# Reviewing a minibinder against a DksA C4-type domain protein

The site on this target, a DksA C4-type domain-containing protein from Actinomycetota, poses a mixed chemical problem. Aromatic and aliphatic side chains lie among acids, bases and exposed backbone, so a binder has to cover nonpolar surface without stranding polar groups.

Target sequence: MDDPFDHIRARFSRLYEPYISIGKGWYPLLLELDAELTTIDPDLRYAQIKEKWGELRVYTTSDIDVVRAAIHRAEAKSRITCESCGAAGSMCKRGSWYRTLCESCAAESNYVPHQAR

Starting minibinder, 71 residues: MSKKQIEFLKEVFGTPEGKALLEEVADGGRHAIRAAKKRVRAESGNKRFIEALDVINVELQFFLFDKIDPQ

Predicted structure:
Amino acid sequence: MDDPFDHIRARFSRLYEPYISIGKGWYPLLLELDAELTTIDPDLRYAQIKEKWGELRVYTTSDIDVVRAAIHRAEAKSRITCESCGAAGSMCKRGSWYRTLCESCAAESNYVPHQAR
Amino acid sequence: MSKKQIEFLKEVFGTPEGKALLEEVADGGRHAIRAAKKRVRAESGNKRFIEALDVINVELQFFLFDKIDPQ
């Protein structure tokens, strides 16, 4: 496993596998979120971190509204950040698969721009 | 949920105290869970109750935001 998330995996709840499934373009976004959450709620544990429908999804044990707001901002930022390379991106589609990608990454993987409902 | 999570919840919520806790949160969702965790921390600090409520909260989030209402 060749990502910068050892410390994030160490913060997972003991009841959840440390599942992190996102592209490299979102690595800085997740690292920035983790740093912010550490300040807000150092006792926070992760349950799952993944991409779903072209968006970052972060699930934690926290019940604090400030934590939820921070996660929501990171998820909103993921909707405009290419998951593959980190450049400005937008929702793209290939068949029934959704990803947020910049134009060049979308072209390389046969995704086309898509307007979300 | 994994088998490990299910067995853990059965151990916690199967006791009389655990059943009362489960009933406290059953009708109120996230807000009831938050209130219950705050009360448990203040009264006993029982970590197994907190962990069980955390699993319920996470699974509710999965259901609401991953399976029924994706955004």

All structures and binding outcomes here come from computation, not experiment. Each design edits the baseline, the best binder so far. Edited positions always belong to the binder.

## 1. R30M+P70N

The R30M+P70N mutant should bind about as well as the baseline. Methionine removes a positive charge near target R68 but only grazes that residue, and position 70 brushes target W53 as either proline or asparagine. Relieving the like-charge pairing brings no evident gain, and the baseline stands.

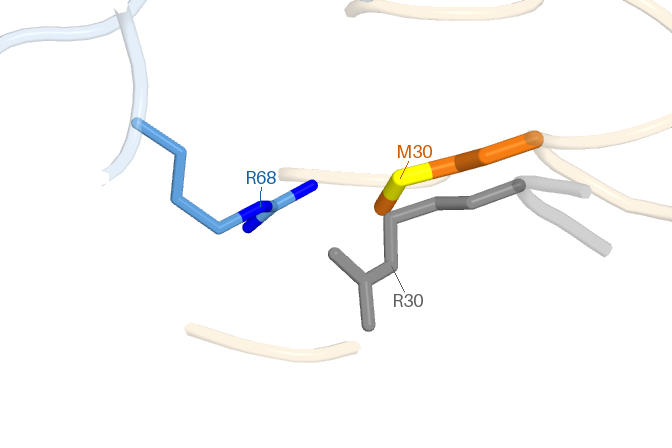
R30M beside target R68, with the old side chain gray, the new one orange and target residues blue, as in the other close-ups. Each close-up shows one of several predicted models, with close polar atoms joined by dashes; the discussion ignores those that don't recur across predictions.

## 2. V58T

Versus the baseline, the V58T variant is probably the weaker binder. V58, on helix 3, rests against target Y16 and A47, whereas the threonine variant cannot be placed reliably. Threonine keeps the shape but swaps a methyl for a hydroxyl, which suggests that this spot needs a nonpolar group. V58 stays.

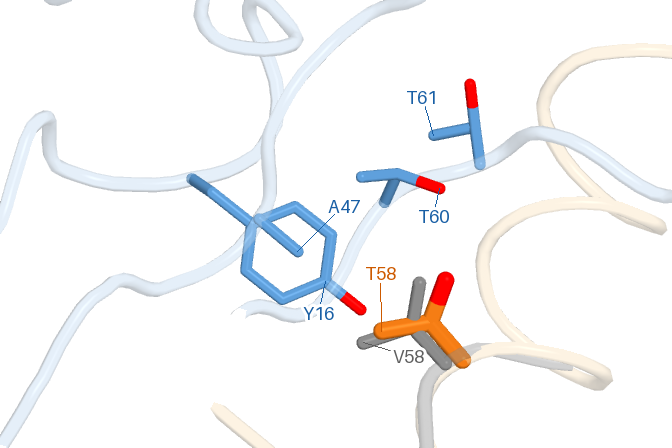
V58T with target Y16, A47, T60 and T61.

## 3. K4E

K4E probably leaves the binder holding the target about as tightly. On helix 1, the lysine skims target R14 and the glutamate skims target L15. Neither engages firmly, which may be why reversing the charge matters so little. The edit is not kept.

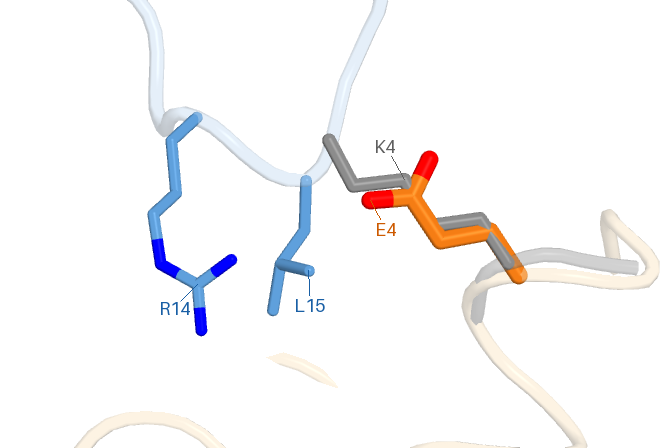
K4E with target R14 and L15.

## 4. Q5E+V12I

What Q5E+V12I produces in the model is essentially unaltered binding. Position 5 still lies against target Y16, but its hydrogen bond moves from the target's L15 backbone to Y16. Position 12 stays off the interface. Binder N57 gains hydrogen bonds to the target's T61 and S62 backbone, while binder K37, V55 and E59 lose contacts. The changes appear to cancel, and the baseline remains.

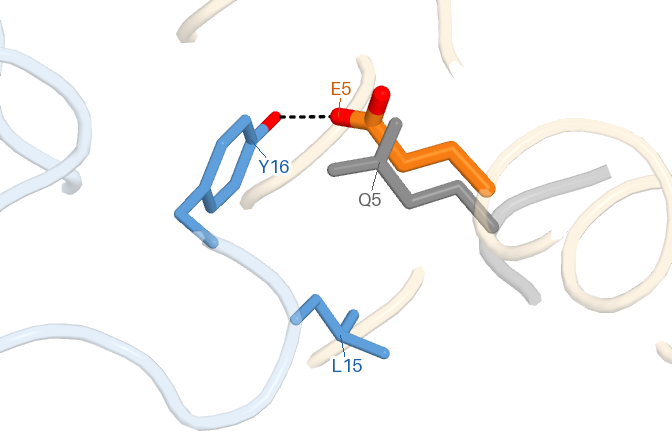
Q5E with target L15 and Y16.

## 5. Q61L

Predicted affinity after Q61L stands below that of the baseline. Q61, on helix 3, lies against target Y59 and hydrogen-bonds to the backbone of target T60. With leucine, no dependable complex emerges. Leucine could cover a ring but has no amide, so the missing hydrogen bond is a plausible cause. Q61 is retained.

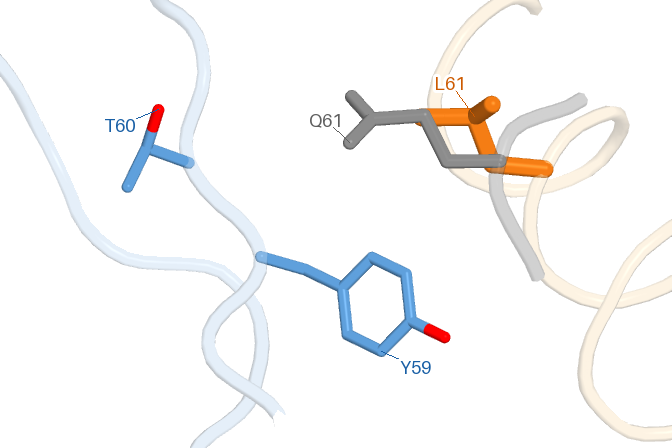
Q61L with target Y59 and T60.

## 6. N57Q

N57Q has no appreciable effect on predicted binding. The asparagine sits lightly by target T61 and S62. The longer glutamine bonds to the T61 backbone and meets target D63, but binder K37 loses its salt bridge to D63. This looks like an even trade, and N57 stays.

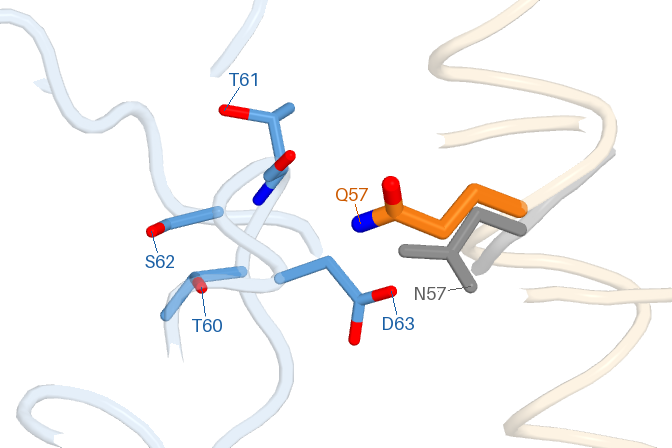
N57Q with target T60, T61, S62 and D63.

## 7. D54N

The D54N mutant should bind much as the baseline does. Both side chains rest on target T61, so shape seems to count for more here than charge. Binder V55 loses its contact with target L15 at no apparent cost. The baseline is unchanged.

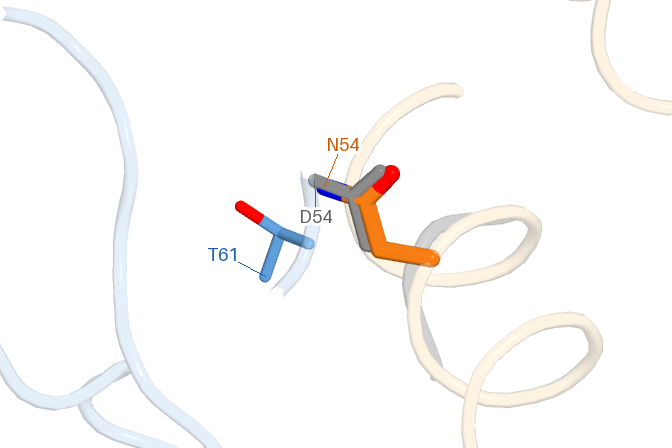
D54N with target T61.

## 8. V25I+A26Y

Versus the baseline, the V25I+A26Y variant is probably a far stronger binder. Neither original helix 2 residue holds a contact, and I25 adds none. Y26, however, reaches target R68, and an aromatic ring suits the flat, cationic end of an arginine.

Binder E23 gains a salt bridge to R68 and binder R30 bonds to the target's D63 backbone, although binder D27 approaches the like-charged target D65. On helix 1, Q5 and F8 let go of target L15 and Y16. This design alone cannot divide the credit between the edits, and both enter the new baseline.

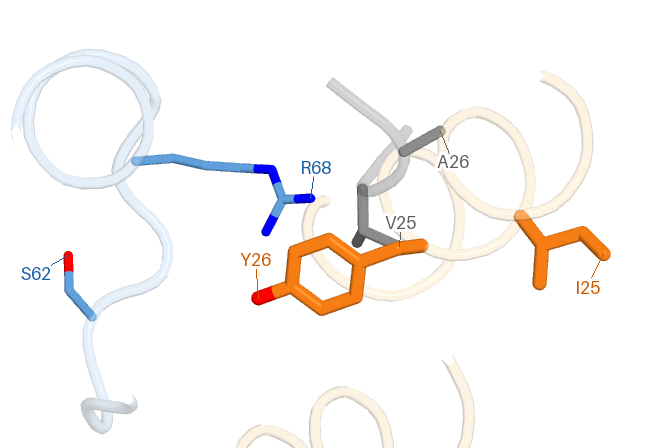
A26Y and V25I with target S62 and R68, the old binder laid onto the new pose.

## 9. Q61I+Q71E

Q61I+Q71E probably leaves the binder attached far less tightly. The edits replace the glutamine that meets target Y59 and T60 and the terminal one that leans on target W53, and the resulting pose is too uncertain to read. Losing the amide at 61 fits the Q61L result, but the new charge at 71 may also contribute. Neither is kept.

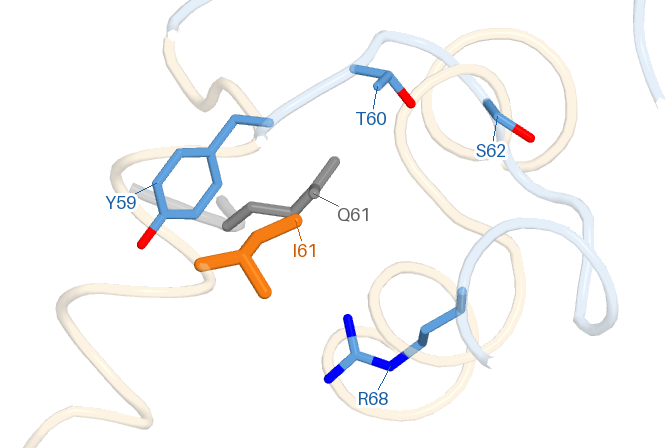
Q61I with target Y59, T60, S62 and R68, the variant laid onto the earlier design's pose.

## 10. A20R+D69S

What A20R+D69S is expected to produce is much the same binding. Position 20 stays clear of the target. In the binder's tail, serine gives up the salt bridge from D69 to target R57 and only skirts R57 and W53. That bridge seems dispensable, and the baseline carries on.

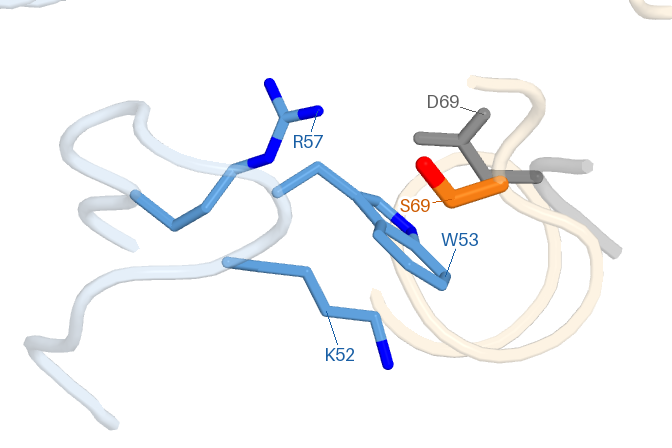
D69S with target K52, W53 and R57.

## 11. K37N+P70E

Computed affinity after K37N+P70E falls below that of the baseline. K37, on helix 2, forms a salt bridge with target D63, which the shorter, neutral asparagine does not reach. E70 adds only glancing contact with target K52 and W53, and binder V55 regains target L15. The lost bridge is a likely cause, though it is not isolated. Both edits are dropped.

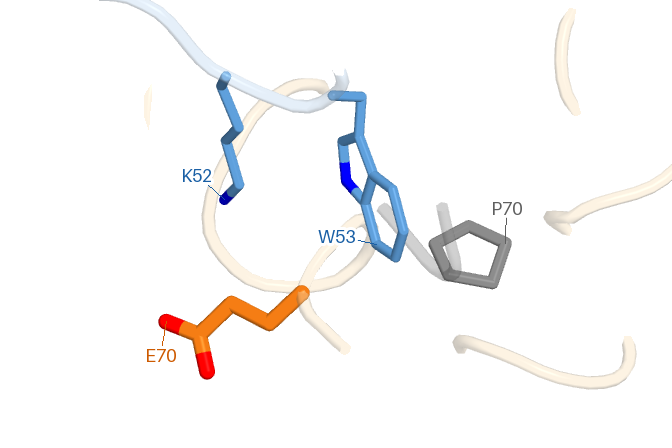
P70E with target K52 and W53, the old binder laid onto the new pose.

## 12. R34N+V55S

R34N+V55S is predicted to weaken binding sharply. N34 keeps the arginine's contact with target D63 and adds a hydrogen bond. S55 bonds to target Y16, where valine only brushed L15 and Y16. These contacts do not explain the loss. Removing a positive charge near an acid, or nonpolar bulk from helix 3, could be responsible. The baseline stays.

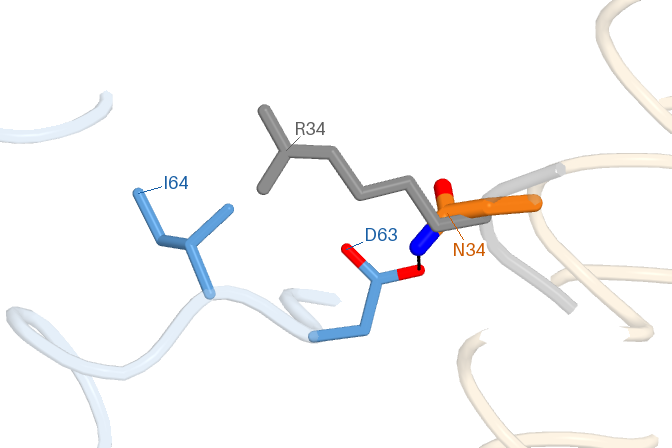
R34N with target D63 and I64.

## 13. A35S

The A35S mutant should bind about as avidly as the baseline. Neither side chain at this helix 2 position engages the target, so the added hydroxyl has no partner there. A35 remains.

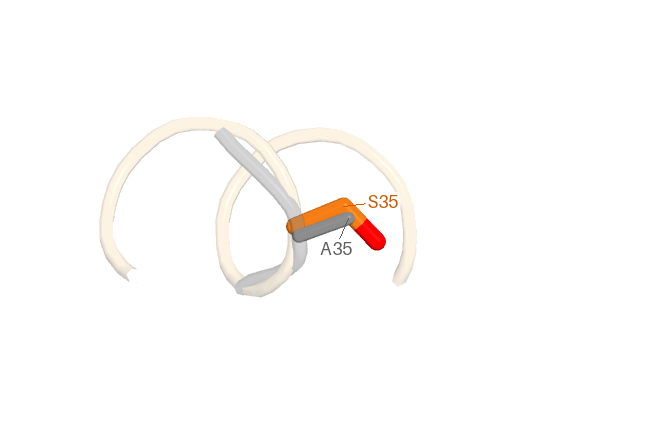
A35S, with no target residue near enough to draw.

## 14. Y26Q

Versus the baseline, the Y26Q variant is probably the weaker binder. Glutamine loses the tyrosine's contact with target R68. The binder's E23–R68 bridge, its R30 bond to target D63 and the D27–D65 proximity go too, while binder K4 and Q5 engage target R14, L15 and Y16. Because I25 is still present, this points to the tyrosine as a main source of the gain in design 8. Y26 is kept.

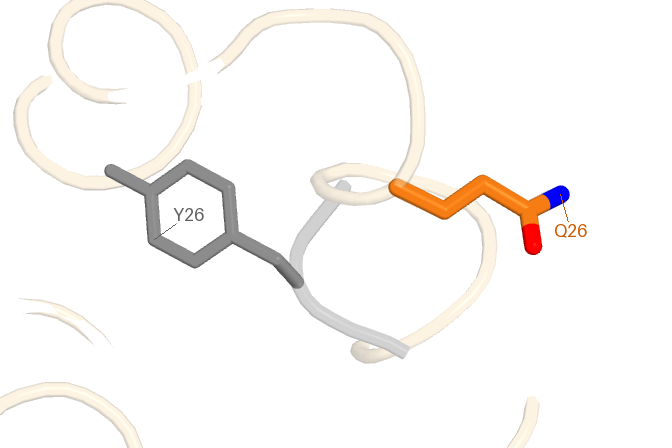
Y26Q, with the old binder laid onto the new pose and no target residue near enough to draw.

## 15. D54S+F62H

D54S+F62H probably loosens the binder's hold. S54 still rests on target T61. F62 nestles against target Y16, Q48 and Y59, whereas the smaller, more polar histidine makes only faint contact with Q48, K50 and Y59. Binder R30 and K37 gain contacts and D27 moves away from target D65, evidently without compensating. Lost aromatic packing is the likelier cause, though the edits are not separated. Neither is adopted.

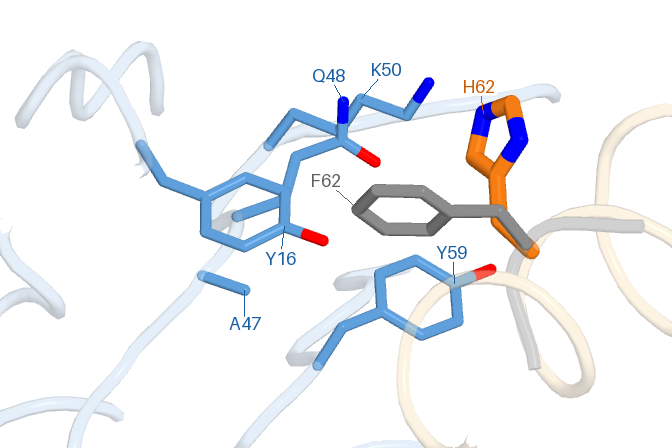
F62H with target Y16, A47, Q48, K50 and Y59.

## 16. G29A

What G29A produces, by prediction, is tighter binding. Neither residue contacts the target, but neighboring binder R30 now settles against target D65. Alanine favors a helix more than glycine does, so it may steady this part of helix 2. The edit joins the baseline.

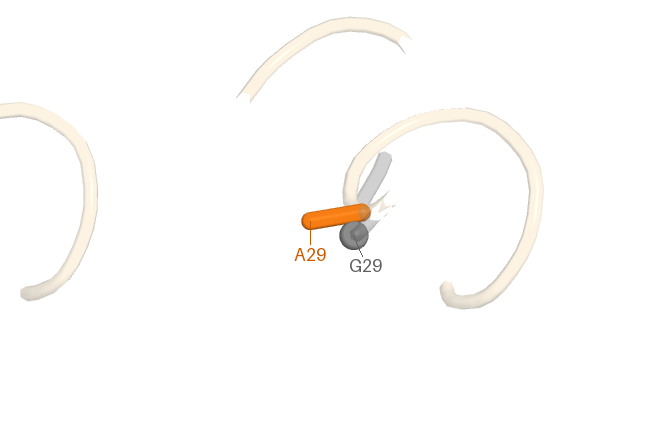
G29A, with no target residue near enough to draw.

## What this target wants

The best design overall carries V25I+A26Y+G29A. It is predicted to bind far better than the start, with a confidently modelled interface.

Final sequence: MSKKQIEFLKEVFGTPEGKALLEEIYDGARHAIRAAKKRVRAESGNKRFIEALDVINVELQFFLFDKIDPQ

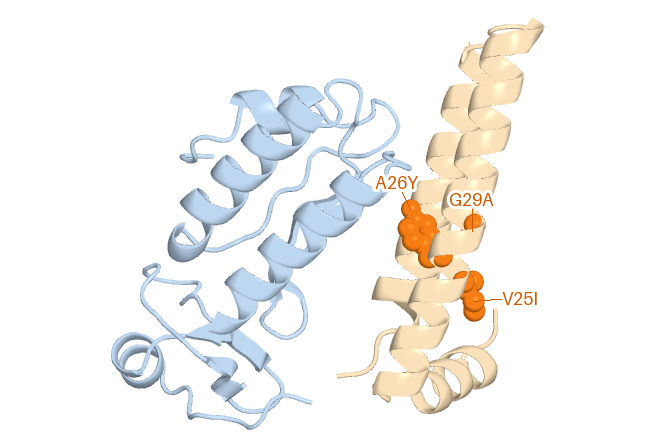
The final complex, with the target pale blue, the binder pale orange and side chains that differ from the start as orange spheres.

On binder helix 2, the predictions favor a tyrosine at 26 against target R68, an acid at 23 alongside it and a helix-forming alanine at 29. They also favor keeping the basic R34 and K37 toward target D63, although both were changed only in paired edits.

On helix 3, they favor nonpolar V58 against target Y16 and A47, aromatic F62 among target Y16, Q48 and Y59, and the Q61 amide bonded to the target's T60 backbone. Binder E51 and D66 bridge to target R14 and to K50 and K52, respectively, but remain untested.

Binder positions 4, 5, 12, 20, 35 and 69 tolerate the edits tried. The changes to avoid are a hydroxyl at 58, an aliphatic residue at 61 and loss of the ring at 26, and probably also polar replacements at 55 and 62. A new hydrogen bond is not by itself a reason to expect tighter binding.